Engineer: The target is the catalytic domain of a 2-oxoacid dehydrogenase acyltransferase from Acetobacteraceae: MTDDFTTQPWPKLRDVVLDMLSLARPLTCHGAMEADLTEALALIRARRRQDRQPVSLHAFLLHALAHAAAECPEVLTFRHGSRLVTFRDADVATVVDRRQPDGTRLPMGLTIRAAQTKTVMQIHDELRAAIRGDLTSTAEVKRRRMLGRLPKFLRKLILRRIARDPHLLRRVQGTIGLTSLQRPGLDFPFIAFPPNVFTITVAVGGITRRPCPEGGPPRHVVLLGGAMDHAVLDGAALARFSVALQRRIASAEGLR

The starting minibinder is: MDFFFFLAYFYYYMSDFLDKESKKRTGYTIEELAKMAEENKEEIYDGNPSSDLALFYLEMKEN

Modelled complex:
């Protein structure tokens, strides 16, 4: 190599990444915590083996997040100009990985509305319906198609408006976010922090096995990452939310 | 459009790396594990098939 550097053209597809990143809150803080999944996994396994009524881990985590958010309304509080807006409901924005007819997977956004009012099984059923159902006729799908046909500059203006107006953000995406980074075999403490448009978005990372100090069965511990708007969410509120979330996960609430 | 839902883009962006690392560690693709789960009458239902498949794989290795 005759030069001490190389160049290449800017990949055009990366403009999509820039459009998304430009919507993220610039004063985002990040935090991570562990939560004990041992009881929840045992109950999920028992349901699968004994009564053939499956329940997904993702539905359990959505339920735990929604209930923790409902008891800590600061995470559902957004800045709108010179005002703070606090929403009643945990409308949890998440991702479903829908299988296409050609066998490929298509990640799609899905919002579980007022998730704090739903059982784990109700959330599970909503996830299943989104994966299997025909979504082509819903107003949300039609709205997304129309936005995709707009010129790039107009689409960027609309997306920026949605990100800045908490009432529009709630209507279109929700009030709190949850996404899972889990994959088979990723049994180390792995996490990545999402770019964030909510007051908080939680990412679910790797599950690791830990020896039990008292010599019992191993513990299963999940790593959770939070990306949060520090302009709105202070440390005391974050701590209360984190404790509530960790406790609800550890107690396997909603699975018993 | 996919760009409209912020989390879907983040999920998609991370999926290339995570799926490759998963295949390296398990010896199976996500699609292969999904087929194995279907053959064992396991439903993949949580809107994140990788989460359900992670649990399926864990149970498979423990049995």
């Amino acid at each position: 190599m005759t030069d001490d550097f190389t160049t290449q053209p800017w990949p055009k597809l990366r403009d999509v990444v820039l459009d998304m990143l430009s919507l993220a809150r610039p004063l985002t803080c990040h935090g991570a915590m562990e939560a004990d999944l041992t009881e929840a996994l045992a109950l999920i396994r028992a349901r699968r083996r004994q009564d053939r009524q499956p329940v997904s881990l993702h539905a359990f985590l959505l339920h735990a997040l929604a209930h923790a958010a409902a008891e800590c309304p600061e995470v559902l509080t957004f800045r709108h100009g010179s005002r703070l807006v606090t929403f009643r409901d945990a409308d949890v924005a998440t991702v479903v990985d829908r299988r296409q007819p050609d066998g490929t997977r298509l990640p799609m956004g899905l919002t579980i509305r007022a998730a704090q009012t739903k059982t784990v099984m109700q959330i599970h059923d909503e996830l299943r319906a989104a994966i299997r159902g025909d979504l082509t006729s819903t107003a949300e799908v039609k709205r997304r198609r129309m936005l995709g046909r707009l010129p790039k500059f107009l689409r960027k203006l609309i997306l920026r408006r949605i990100a800045r107006d908490p009432h529009l953000l709630r209507r279109v995406q929700g009030t709190i976010g949850l996404t899972s980074l889990q994959r088979p075999g990723l049994d180390f403490p792995f996490i990545a922090f999402p770019p964030n448009v909510f007051t908080i978005t939680v990412a679910v990372g790797g599950i690791t096995r830990r020896p039990c100090p008292e010599g019992g069965p191993p513990r299963h511990v999940v790593l959770l990452g939070g990306a949060m708007d520090h302009a709105v969410l202070d440390g005391a509120a974050l701590a209360r939310f984190s404790v509530a979330l960790q406790r609800r996960i550890a107690s396997a609430e909603g699975l018993r | 459009m996919d760009f409209f839902f912020f989390l879907a883009y983040f999920y998609y962006y991370m999926s290339d790396f995570l799926d490759k690392e998963s295949k390296k560690r398990t010896g199976y693709t996500i699609e292969e594990l999904a087929k194995m789960a279907e053959e064992n009458k396991e439903e993949i239902y949580d809107g994140n098939p990788s989460s359900d498949l992670a649990l399926f794989y864990l149970e498979m290795k423990e049995n």

Analyst: Every structure and effect on binding here comes from computation, not experiment.

Engineer: Does binding get worse or better with the binder mutations Ser15Tyr, Ser22Ala, Asn48Arg and Tyr57Trp?

Analyst: Far worse, by prediction. The binder shifts, and Ala22 loses serine's hydrogen bond to target Pro184. In the binder's central loop, Arg48 gains hydrogen bonds but sits near target Arg183, which may repel it.

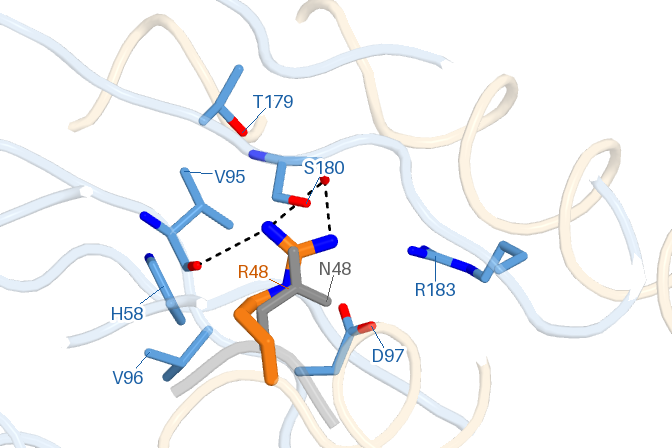
Asn48Arg, old side chain gray and new orange, with target His58, Val95, Ser180 and Arg183 in blue. Here and below, any dashes link polar atoms that lie close in one sampled model; the discussion ignores those that don't recur across predictions.

Engineer: Will the target be bound less tightly after Ala34Thr, Tyr45Phe, Ala54Tyr and Leu55Phe?

Analyst: No, about equally tightly in the model, so the start remains the working design. In helix 3, Phe55 reaches beyond target Leu41 to Ile44, Arg45 and Arg48, but binder Ser51 loses its hydrogen bonds, perhaps cancelling the gain.

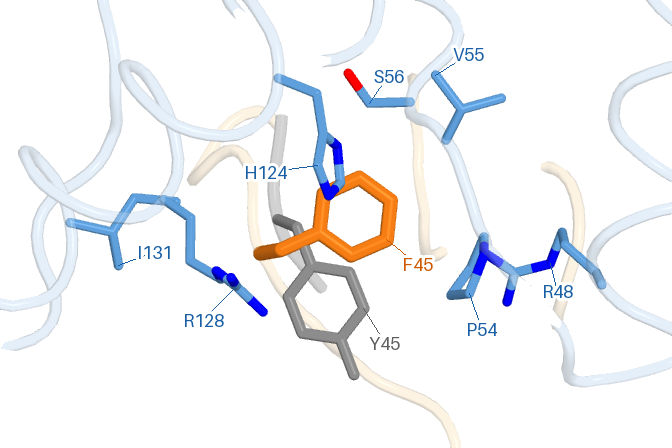
Tyr45Phe with target Ser56 and Arg128.

Engineer: How would you classify the effect of Phe3Asp, Glu43Asp, Ile44Gly and Pro49Phe on binding?

Analyst: Predicted binding increases, and this becomes the working design. Loop position 49 leaves target Asp97 to nestle against His124, Leu127, Arg128 and Ile131, plausibly burying its new ring. Asp3 and Asp43 form salt bridges with target Arg155 and Arg49, so the credit may be shared.

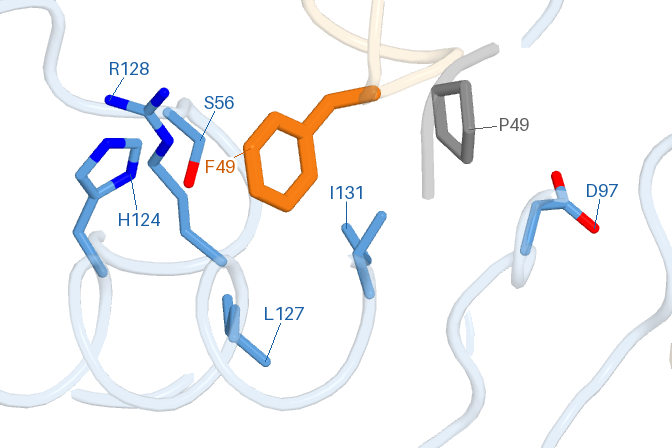
Pro49Phe with target Asp97, His124, Leu127 and Ile131.

Engineer: Do Phe4Asp and Phe6Leu weaken or strengthen the association?

Analyst: They are predicted to do neither, and are not kept. Asp4 gives up target Val172 but pairs with Arg155. Leu6 still meets target Met20 and Val197, suggesting this greasy patch accepts a smaller hydrophobe.

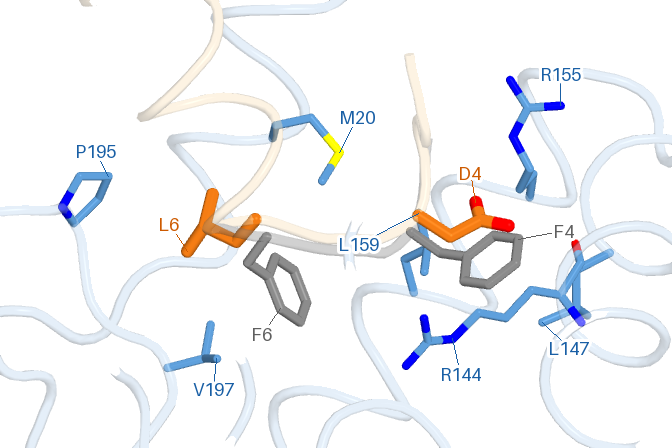
Phe4Asp and Phe6Leu with target Met20, Arg155 and Val197.

Engineer: Is binding worse or better with Phe5Arg, Lys41Leu, Gly44Phe and Glu62Met?

Analyst: Far worse in the prediction, with no reliable placement of the binder. Possible causes are putting a charge where Phe5 covers target Ala93 and Leu110, and removing Glu62's salt bridge to target Arg209.

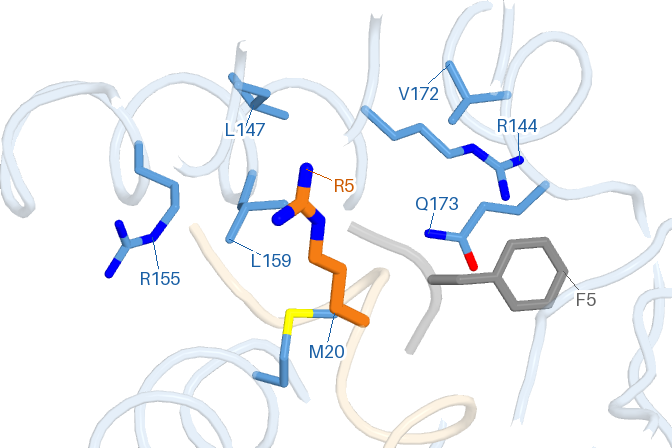
Phe5Arg overlaid on the working design's pose, with target Arg144 and Gln173.

Engineer: Will the target be held less tightly after Leu7Gln, Tyr9Ala, Tyr11Arg and Tyr45Arg?

Analyst: Yes, much less tightly in the model, and the binder moves. In helix 1, polar Gln7 only grazes the target strands that leucine covers. Arg11 pairs with target Asp97 but approaches the like-charged Arg183, and binder position 45 lets go of target Arg48.

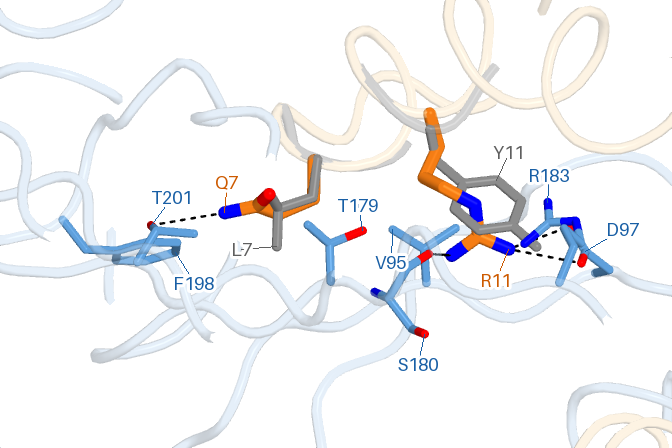
Leu7Gln and Tyr11Arg with target Asp97, Thr179 and Arg183.

Engineer: Is binding increased, decreased or unchanged by Leu33Tyr and Ser51Tyr?

Analyst: Computed binding is greatly decreased. Position 33 still touches target Pro184, while position 51 trades target Leu57 for Leu41, Ile207 and His220. Those new contacts do not explain the drop, though some packing is lost elsewhere.

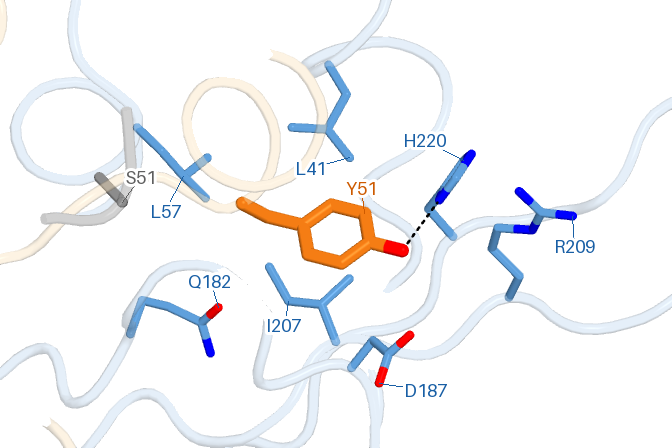
Ser51Tyr with target Leu41, Ile207 and His220, the old binder overlaid on the new pose.

Engineer: Do Phe6Leu, Asn48Gly, Ser50Tyr and Tyr57Leu weaken or strengthen the association?

Analyst: They are predicted to weaken it sharply, leaving the bound arrangement uncertain. Phe6Leu appears in an earlier neutral round, so suspicion falls on the others. In the working design, Asn48 touches target Ile131, Ser50 target Arg183, and Tyr57 target Pro184 and Gly185.

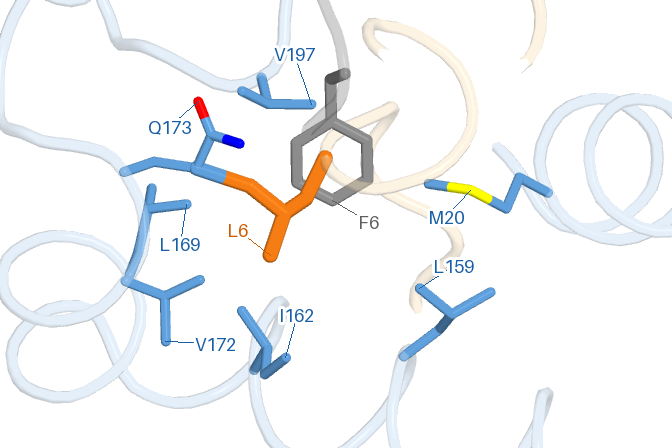
Phe6Leu with target Met20, Gln173 and Val197.

Engineer: Does binding get worse or better with Phe5His, Leu33Phe and Asn48Asp?

Analyst: Better, by prediction, and all three join the working design. Asp48 keeps asparagine's contact with target Ile131 and adds salt bridges to Arg99, Arg128 and Arg132. His5 stays on target Ala93 and Gly109, and Phe33 on target Pro184. Matching an acid to the arginine cluster seems the likeliest gain, though it is not isolated.

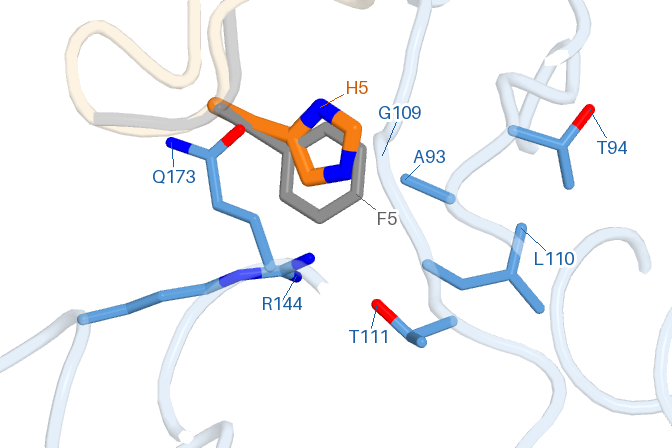
Phe5His with target Ala93, Gly109 and Leu110.

Engineer: Will the target be bound less tightly after Glu38Ser and Ser50Leu?

Analyst: Yes, far less tightly in the model, with no dependable pose. Serine cannot replace Glu38's salt bridge from helix 2 to target Arg99, and leucine cannot make Ser50's hydrogen bonds to target Asp97 and Arg105. This round cannot separate the two.

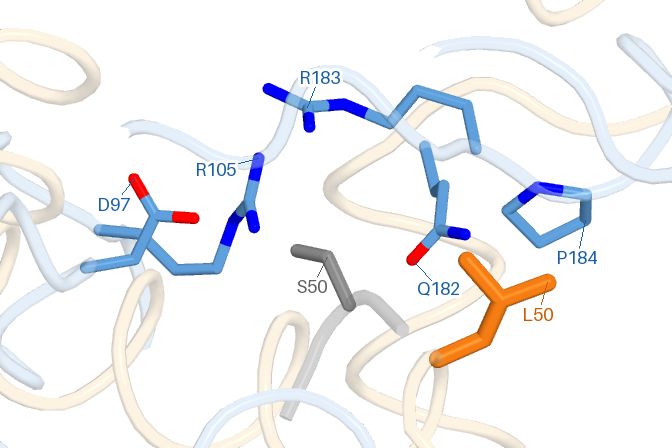
Ser50Leu overlaid on the working design's pose, with target Asp97, Arg105 and Arg183.

Engineer: How would you classify Phe4Leu, Phe6Ile, Phe49Trp and Leu53Ile?

Analyst: Predicted binding is essentially unchanged, so the working design stays. Leu4 and Ile6 preserve hydrophobic packing and backbone hydrogen bonds to target Gln173. Trp49 leaves the target's Leu127 patch for Arg105, a loss perhaps offset by gains around binder His5.

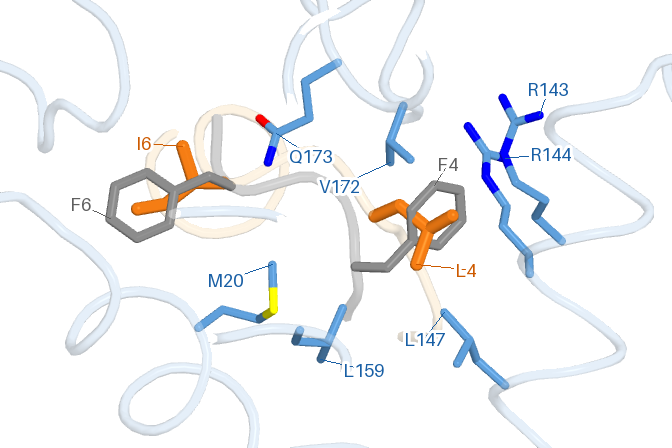
Phe4Leu and Phe6Ile with target Met20, Leu147 and Gln173.

Engineer: Do Asp2Asn, Tyr11Ala, Leu18Met and Glu38Lys weaken or strengthen the association?

Analyst: They greatly weaken the modelled association, and no trustworthy pose emerges. Alanine lacks Tyr11's ring, which rests on target Val95 and Pro107, and its hydroxyl, which bonds to target Asp97 and Arg183. Lys38 reverses the charge facing target Arg99. Either could be costly.

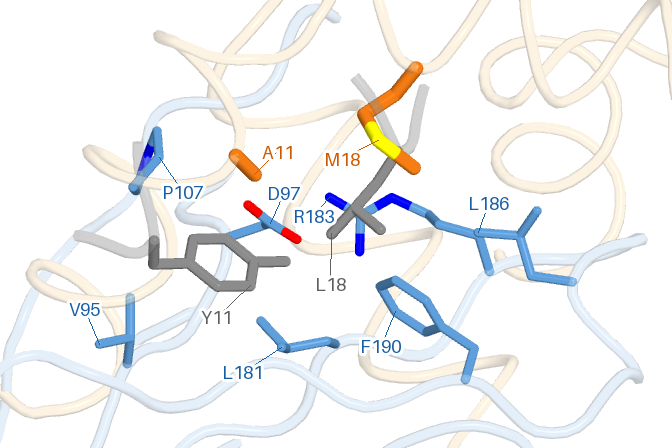
Tyr11Ala and Leu18Met overlaid on the working design's pose, with target Val95, Asp97 and Leu181.

Engineer: Is binding worse or better with Phe10Met and Leu18Phe?

Analyst: Worse, by prediction. Met10 turns toward target Val17 and Leu21, abandoning the ring's contacts with Thr179, Leu181 and Pro194. Phe18 keeps its hydrophobic neighbours but loses target Arg183. Shape seems to matter along helix 1, beyond greasiness alone.

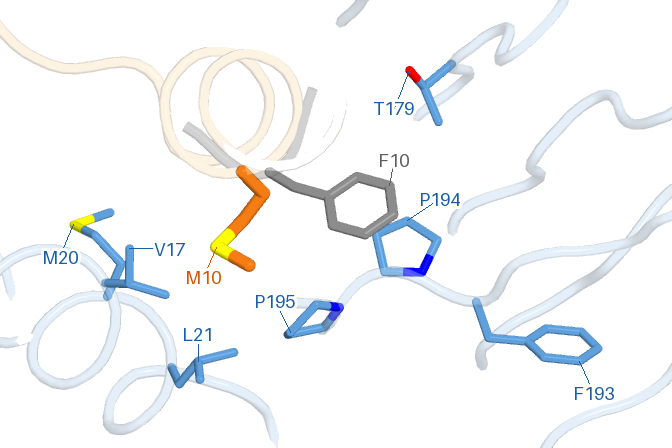
Phe10Met with target Val17, Leu21, Thr179 and Pro194.

Engineer: Will the target be held less tightly after Asp2Phe and Ser50Leu?

Analyst: No, more tightly in the model, and both are carried forward. Where Asp2 only brushes target Arg144, Phe2 lies against Leu147, Arg155 and Leu159, plausibly covering nonpolar surface. Leu50 swaps hydrogen bonds for packing against target Asp97, Arg105 and Arg183. Its acceptance here points to Glu38Ser as the trouble in their shared round.

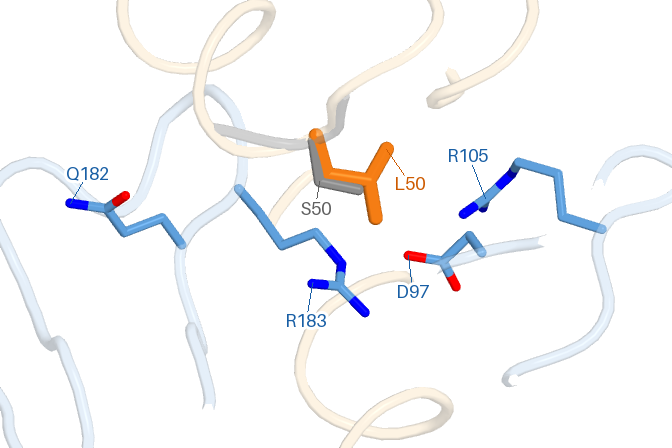
Ser50Leu with target Asp97, Arg105 and Arg183.

Engineer: Is binding increased, decreased or unchanged by Asp19Met, Arg25Asn, Gly44Leu and Asp52His?

Analyst: Predicted binding is greatly decreased, and the new contacts are uncertain. Losing two acids may be responsible: Asp19 pairs with target Arg183, and Asp52 hydrogen-bonds to the backbone of target Leu57.

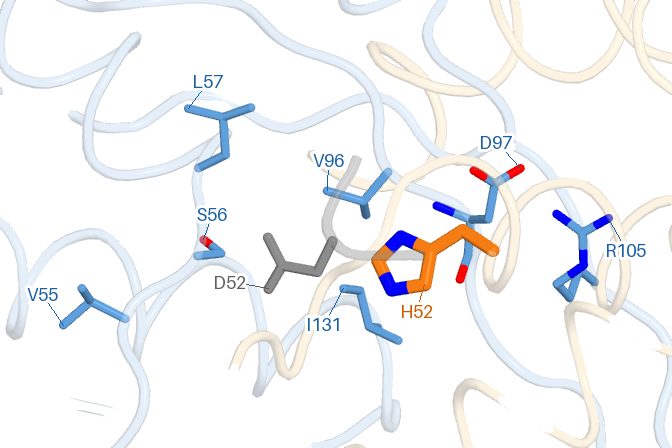
Asp52His overlaid on the working design's pose, with target Ser56 and Leu57.

Engineer: Do Phe4Leu, Leu18Lys, Ala34Phe and Leu58Phe weaken or strengthen the association?

Analyst: They are expected to weaken it severely, with no convincing placement. Phe4Leu appears tolerated in an earlier round. Leu18Lys is my main suspect, since it would put a positive charge among target Leu181, Leu186 and Phe190, beside Arg183.

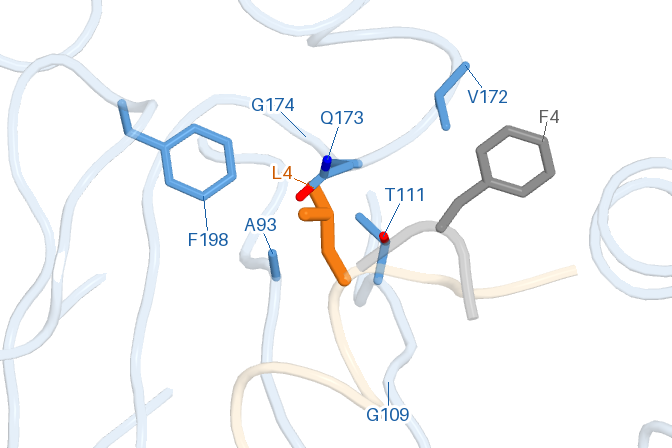
Phe4Leu overlaid on the working design's pose, with target Val172 and Gln173.

Engineer: Does binding get worse or better with Ala8Ser, Phe33Tyr, Gly44Trp and Asp46Glu?

Analyst: Worse, by prediction. Ser8, Tyr33 and Trp44 find no new partners. The longer Glu46 switches from target Arg128 to Arg132, and binder Asp48 also loses that Arg128 salt bridge, suggesting that the reach of these loop acids matters.

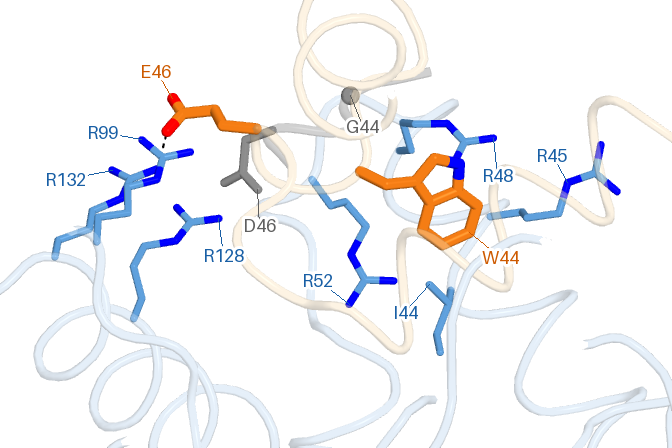
Asp46Glu and Gly44Trp with target Arg48, Arg99, Arg128 and Arg132.

Engineer: Which design is best overall?

Analyst: The one carrying Asp2Phe, Phe3Asp, Phe5His, Leu33Phe, Glu43Asp, Ile44Gly, Asn48Asp, Pro49Phe and Ser50Leu. Its interface is confidently modelled, and it is predicted to bind far better than the start: MFDFHFLAYFYYYMSDFLDKESKKRTGYTIEEFAKMAEENKEDGYDGDFLSDLALFYLEMKEN

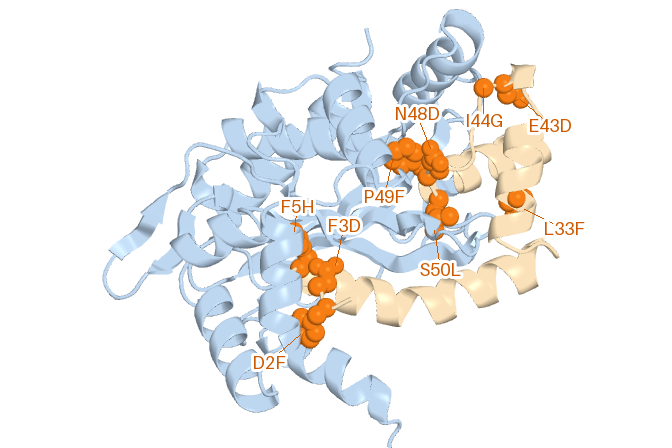
The whole final complex, target pale blue and binder pale orange, with mutated side chains as orange spheres.

Engineer: What does this target want from a binder?

Analyst: The predictions favor hydrophobic side chains at binder positions 2, 4 and 6, against the target helices bearing Met20, Leu147 and Leu159, with some latitude at 4 and 6. Along helix 1 they favor keeping Leu7, Phe10 and Leu18 for packing, and Tyr11 for both packing and hydrogen bonds. Phe49 and Leu50 add packing near the start of helix 3.

They also favor acids facing the target's many arginines, at binder positions 3, 19, 38, 43, 46 and 48. They disfavor new positive charges on this face, loss of Glu38, and polar replacements for helix 1's hydrophobes, and they cast doubt on a bulky residue at 51. Because the mutations come in groups, each single-position preference remains an inference.